Editing a minibinder against plant eIF5A-1

The target is eukaryotic translation initiation factor 5A-1, from flowering plants.

Target sequence: MSDEEHQFESKADAGASKTYPQQAGTIRKNGYIVIKNRPCKVVEVSTSKTGKHGHAKCHFVAIDIFTSKKLEEVYVPSSHNCDVPHVNRTDYQLIDISEDGFVSLLTENGNTKDDLKLPTDDSLLTQIKDGFAEGKDLVVSVMSAMGEEQICALKDIGGKN

Starting binder, the first reference: DFVTDTYRVRLVDPDGRLIAPGRLRARRRRGPLTAATQRRLVDVAVRFARALLLLARAQRPELAARYRDGFAVRVVLRGGDAIATVTPLPPRQ

A model of the two together, with the target as the first chain:
């Protein structure tokens, strides 16, 4: 860790650097792309030429990683930059589920995190509630991107992915 | 309609010294303090202590060693705080 003046520049960029540029032609299936200011996971990619004089264009089909309701499509010239979100997954130990649906989590640093609700996906929600009611030691994965967070998976105790 | 109270669960050793850097918030439906509420707070404290000690094996080996043979928990409510005393169990042979 550095206490130098250069540290303030990194902290200033953390909030502003929610995304990074990447050429459309290099983005692959299961990668990420920003569409309509939303972090999306690419489910299909194809490249085609348009017209007789052909300029390569990428066709992305993607889905919002948090809402998962609607497929989004975008056409981008292969040589142009897309915005790609920084997507993080962090594992936490599940300590408590409150009656209002908030969870209490333990971070790797021994601190607590208590600002998340149980996920809205019915299957995942049921697995978490059932495992917790059985007295199991549970680890949940939290996905974060562009200022949003959501529990996205349940893992066995002590497991890493 | 759900209205909550919050207890801040703090883990201490038998000398009253904090063993976790933060407090874990335990939310509950507002209402009279019952035996069920007390049991839940003990359960929360046990899970918190167990999870902390698992992390401690890698990060705080002296803490992990102190509680190697397990622990007992006693919770005392003090205002909005739930003070959980985590007592190391003696070695067994």
């Amino acid at each position: 860790m550095s206490d130098e003046e250069h540290q303030f520049e990194s902290k200033a960029d953390a909030g502003a650097s929610k995304t990074y540029p990447q050429q459309a032609g290099t983005i692959r299936k299961n990668g990420y792309i920003v569409i309509k200011n939303r972090p999306c996971k690419v489910v299909e990619v194809s490249t085609s030429k348009t017209g007789k004089h052909g300029h390569a264009k990428c066709h992305f089909v993607a889905i919002d990683i948090f809402t998962s309701k609607k497929l989004e499509e975008v056409y981008v010239p292969s040589s142009h930059n897309c915005d790609v979100p920084h997507v993080n997954r962090t594992d936490y130990q599940l300590i408590d589920i409150s009656e209002d649906g908030f969870v209490s989590l333990l971070t790797e640093n021994g601190n607590t995190k208590d600002d998340l609700k149980l996920p809205t996906d019915d299957s995942l929600l049921t697995q978490i509630k059932d495992g917790f009611a059985e007295g199991k030691d549970l680890v949940v994965s939290v996905m974060s991107a562009m200022g949003e967070e959501q529990i996205c998976a349940l893992k066995d105790i002590g497991g890493k992915n | 309609d759900f209205v909550t109270d919050t207890y801040r669960v703090r883990l201490v050793d038998p000398d009253g010294r904090l063993i976790a850097p933060g407090r874990l918030r335990a939310r509950r439906r507002r209402g009279p303090l019952t035996a069920a509420t007390q049991r839940r707070l003990v359960d929360v404290a046990v899970r918190f202590a167990r999870a902390l000690l698992l992390l401690a094996r890698a990060q705080r080996p002296e803490l992990a060693a102190r509680y190697r043979d397990g622990f007992a928990v006693r919770v005392v409510l003090r205002g909005g705080d739930a003070i959980a005393t985590v007592t190391p169990l003696p070695p067994r042979q």

All structures and binding outcomes here are computed rather than measured, so they may be mistaken.

The first design changes R to D at position 27, L to F at 54 and Q to F at 59, and computed binding goes down. On the binder's second strand, R27 lies against target S98 and F102 and forms a salt bridge with D100. Aspartate loses that bridge and puts a negative charge beside target E99, a likely source of repulsion. On the binder's helix, F54 still hardly reaches the target, and F59 gives up a hydrogen bond to the target's E108 backbone.

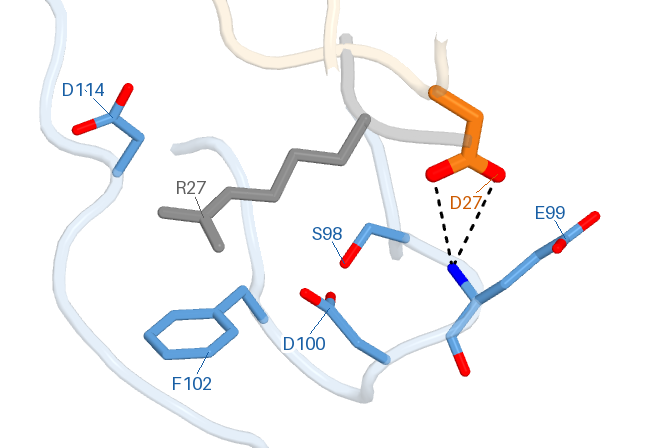
R to D at position 27 near target E99, D100 and F102, with the old side chain gray, the new one orange and target residues blue. Dashes in these pictures mark polar contacts in a single prediction; a bond that most other predictions lack is treated as absent in the text.

With F to P at position 2 and L to M at 24, predicted binding stays about level. Proline loses the first strand's contact with target E99 and D100. Methionine, hydrophobic like leucine, keeps its place against target I95, S104 and T112 and also reaches D96. Neither edit is kept.

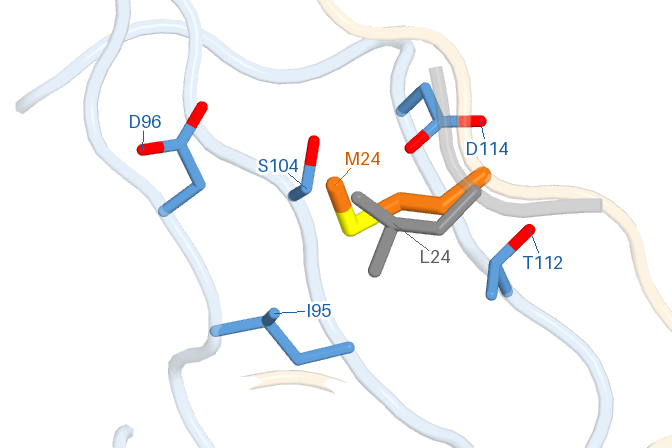
L to M at position 24, with target I95, D96, S104 and T112.

Changing F to E at position 2, R to P at 47 and Q to H at 59 gives a far poorer predicted binder, with no reliable placement on the target. In the reference, binder R47 bridges to target D96, hydrogen-bonds to the I95 backbone and rests against F132. Proline could disrupt the helix, while E2 may be repelled by target E99 and D100.

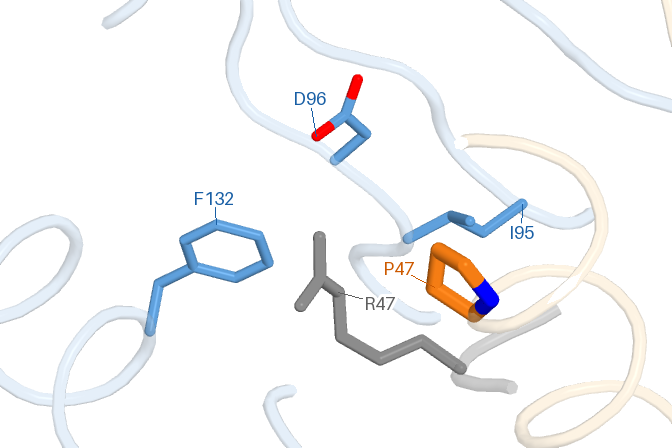
R to P at position 47, with target I95, D96 and F132.

Next come F to H at position 2 and A to T at 51, and computed binding drops sharply. Binder A51 sits against target Q93 and hydrogen-bonds to it through its backbone. Branched threonine may crowd that spot and suits a helix less well, though the modelled complex is too uncertain to confirm this.

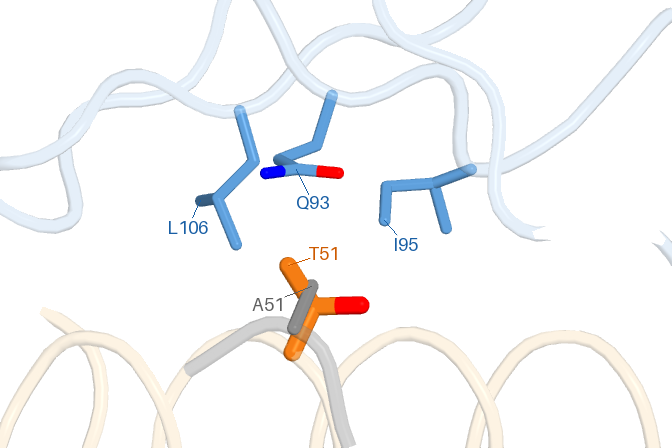
A to T at position 51, with target Q93, I95 and L106.

The design with F to Y at position 2 and R to Y at 27 is a far better predicted binder. Y27 lies against target E99 and D100, giving up arginine's salt bridge, and Y2 has no consistent partner. Elsewhere, binder F48, L52 and L54 gain contact with target I95, L106 and D137 respectively, while binder P21 and L24 lose contacts. The helix may be seated better, but neither edit can take the credit alone. This becomes the reference.

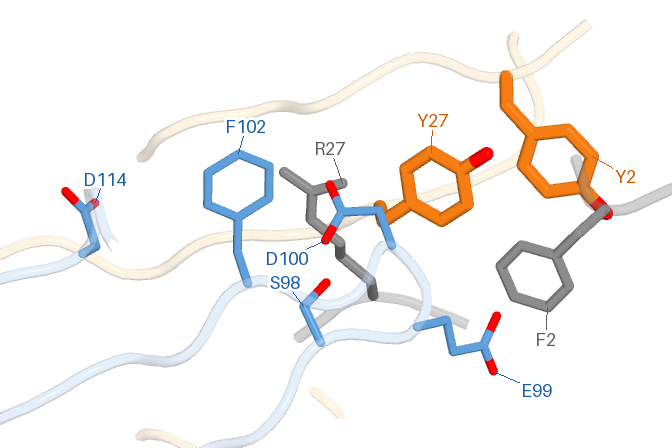
R to Y at position 27 and F to Y at 2, with target S98, E99, D100 and F102.

After G to K at position 22 and V to E at 44, computed binding falls steeply and no dependable pose emerges. Binder V44 touches target D96, so glutamate there would probably set like charges together. Lysine also adds bulk where glycine only grazes target T112.

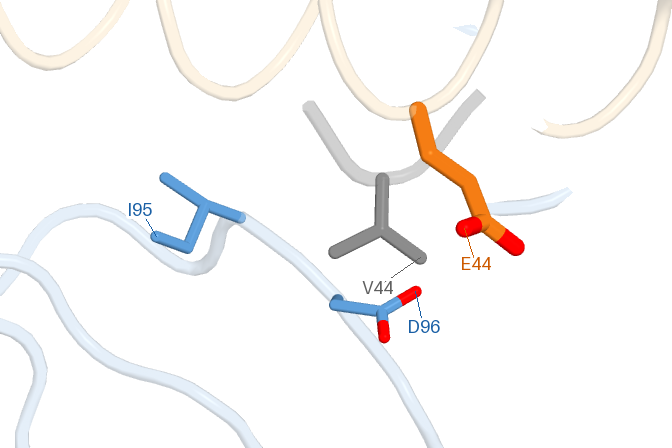
V to E at position 44, with target I95 and D96.

Three helix edits, R to F at position 47, R to L at 50 and A to I at 51, make a much poorer predicted binder. Its position on the target is unresolved. Hydrophobic side chains cannot replace the arginines' salt bridges to target D96 and D137, and isoleucine may be too bulky beside target Q93.

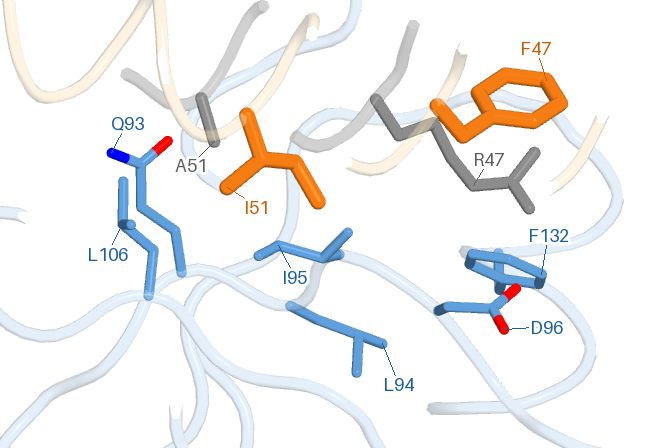
R to F at position 47 and A to I at 51, laid onto the earlier design's pose, with target Q93, I95, D96 and F132.

Combining R to K at position 25, Y to N at 27 and R to Y at 47 sends computed binding far down. In the reference, binder R25 bridges to target D100 and touches F102 and D114. Lysine keeps the charge with less reach, asparagine offers less surface than tyrosine, and Y47 cannot form a salt bridge with target D96. Without a trustworthy pose, the cause stays open.

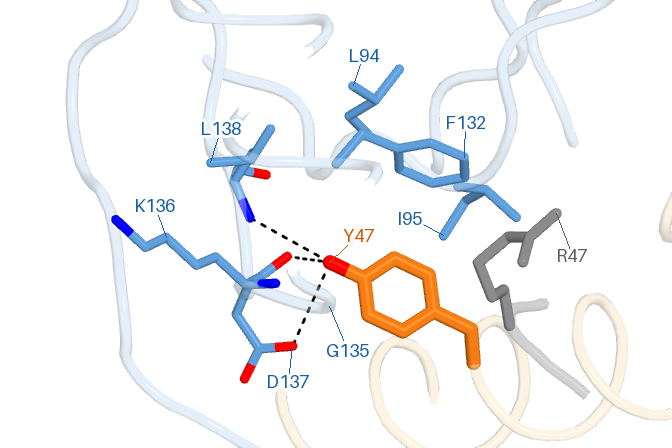
R to Y at position 47, with target I95, F132 and D137.

Editing R to A at position 40 and R to L at 50 yields a far poorer predicted binder. These helix arginines pair with target D96 and D137 respectively, and R40 also hydrogen-bonds to the target's I97 backbone. Neither replacement holds a contact and the binder shifts, suggesting that one or both charge pairs anchor the helix.

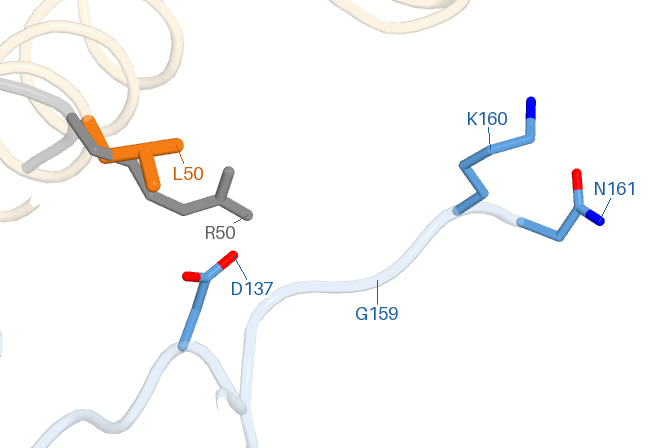
R to L at position 50, with target D137, K160 and N161.

With A to V at position 26, Y to R at 27 and R to A at 30, computed binding goes up. Restored R27 regains its salt bridge to target D100 and its contacts with S98 and F102, a sensible match for this acidic patch. Binder Y2 now meets D100 too. V26 only brushes target D96, and loop position 30 has no lasting contact before or after, so contacts say little about their share. This design becomes the reference.

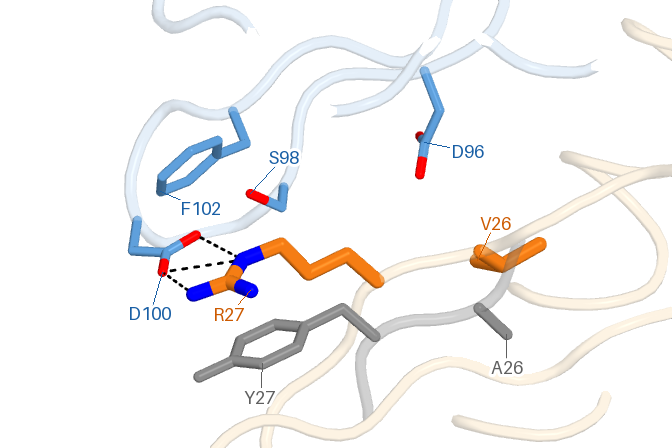
Y to R at position 27 and A to V at 26, with the old binder laid onto the new pose beside target D96, S98, D100 and F102.

A design carrying G to Q at position 22 and A to Y at 51 is a poorer predicted binder. Both residues add hydrogen bonds, Q22 to the target's N109 backbone and Y51 to target D137. However, binder R23 loses its backbone pairing with target G110 and T112. The larger side chains may gain their contacts at the expense of strand alignment.

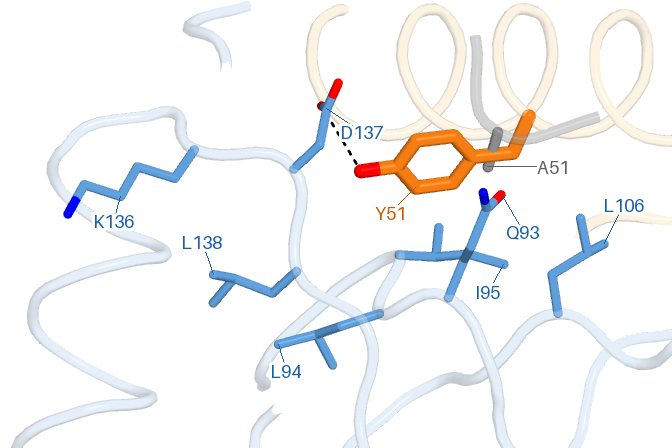
A to Y at position 51, with target Q93, I95 and D137.

Changing R to M at position 27, A to L at 51 and L to V at 55 lowers computed binding greatly. Methionine still touches target F102 but loses the D100 bridge. L51 reaches target I95, while the shorter V55 retreats from target L106 and E108, and binder L52 also loses L106. More bulk at 51 and less at 55 may spoil the helix's fit.

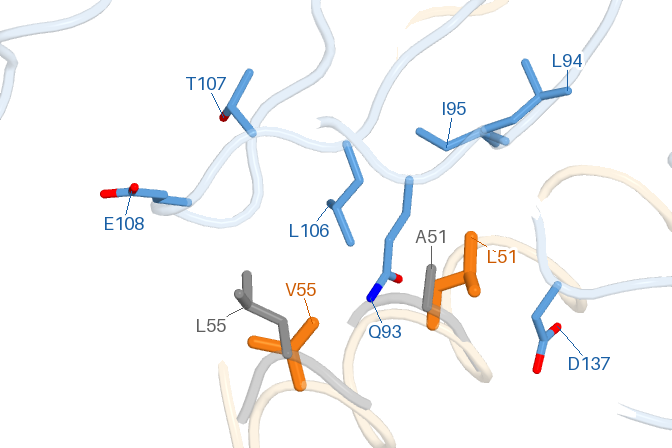
A to L at position 51 and L to V at 55, with target Q93, I95, L106 and E108.

The next design has R to Q at position 25, R to Y at 47 and F to Q at 48, and is a far poorer predicted binder with no convincing pose. The edits remove the charges that pair with target D114 and D96. They also put a polar amide where the F48 ring covers target I95 and L106, probably a poor match for those hydrophobic residues.

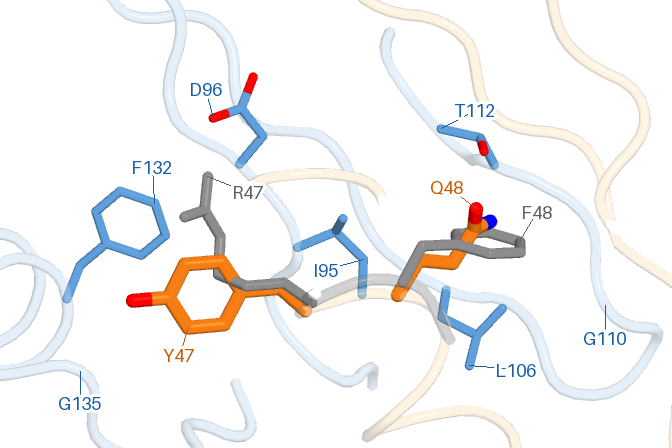
F to Q at position 48 and R to Y at 47, laid onto the earlier design's pose, with target I95, D96, L106 and F132.

Under F to V at position 48, R to I at 50 and R to K at 57, computed binding plunges and the binder cannot be placed reliably. Valine may be too short to span target I95 and L106, and isoleucine cannot pair with target D137. Binder R57 has no regular partner, making that edit a less likely cause.

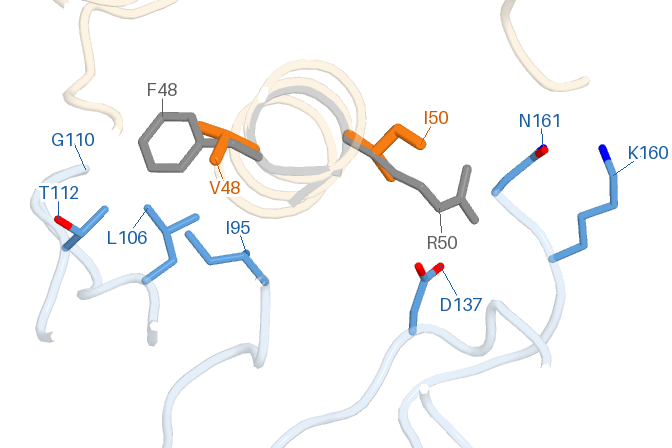
F to V at position 48 and R to I at 50, with target I95, L106 and D137.

Swapping L to H at position 24 and R to H at 29 produces a much poorer predicted binder. H24 gains hydrogen bonds to target D96 and S104, but neighboring binder R23 loses its backbone pairing with target G110 and T112, and binder G22 bonds to G110 instead. H29 loses the salt bridge to target E99. Disturbed strand pairing may again outweigh new side-chain bonds.

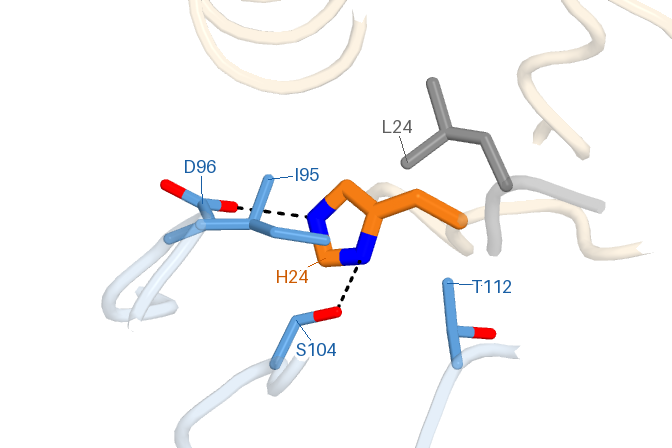
L to H at position 24, with target I95, D96, S104 and T112.

With R to K at position 29 and R to I at 47, computed binding hardly moves. The salt bridges these positions make to target E99 and D96 disappear, but I47 rests against target I95 and F132. Nonpolar contact may therefore suffice at 47, and lost charge there is unlikely to explain the earlier drops alone. The reference stays.

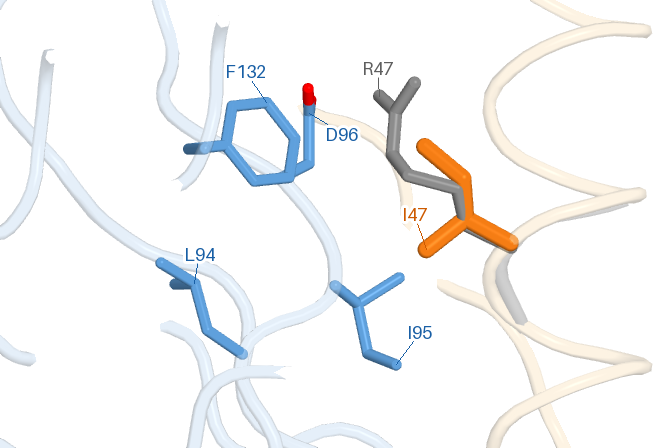
R to I at position 47, with target I95, D96 and F132.

Editing Y to F at position 2 and L to R at 54 gives a comparable predicted binder. F2 keeps the contacts with target E99 and D100, suggesting that the hydroxyl matters little here. R54 adds a hydrogen bond to target Q93 and a salt bridge to D137, without evident benefit. Neither edit is carried forward.

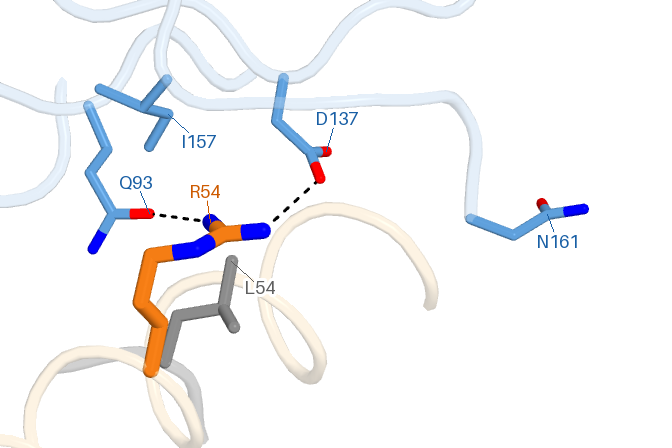
L to R at position 54, with target Q93, D137 and I157.

The best design overall is the tenth, a far better predicted binder than the start, with a confidently modelled interface. Its net edits are F to Y at position 2, A to V at 26 and R to A at 30. Their own contacts do not readily explain so large a gain.

Final sequence: DYVTDTYRVRLVDPDGRLIAPGRLRVRRRAGPLTAATQRRLVDVAVRFARALLLLARAQRPELAARYRDGFAVRVVLRGGDAIATVTPLPPRQ

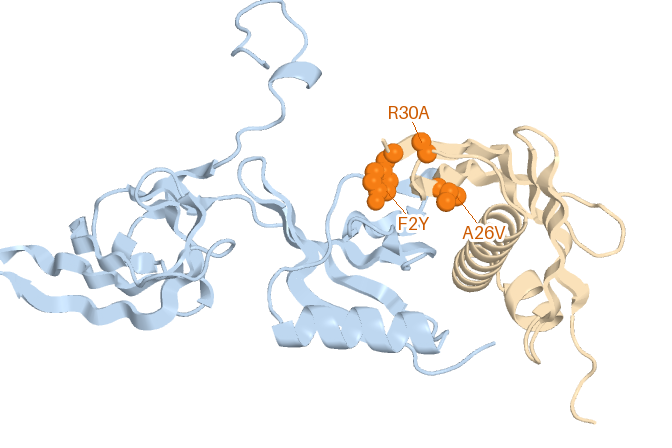
The whole final complex, with the target pale blue, the binder pale orange and side chains that differ from the start as orange spheres.

The predictions favor a binder that pairs its backbone at position 23 with target G110 and T112 and meets the target's acidic surface with positive charge. Binder R25 and R27 serve target D114 and D100, while R40 and R50 on the helix serve D96 and D137. Large hydrophobic residues, binder F48, L52 and L55, cover the patch around target I95 and L106, and small A51 fits beside target Q93. There is some latitude: tyrosine can serve at 27, lysine at 29 and isoleucine at 47.

Because edits always come in groups, the cautions are inferences. The predictions disfavor acidic residues at 27 or 44, proline or aromatic rings at 47, smaller or polar residues at 48, loss of charge at 50, and added bulk at 51. They also weigh against new side-chain contacts that cost the strand its backbone pairing.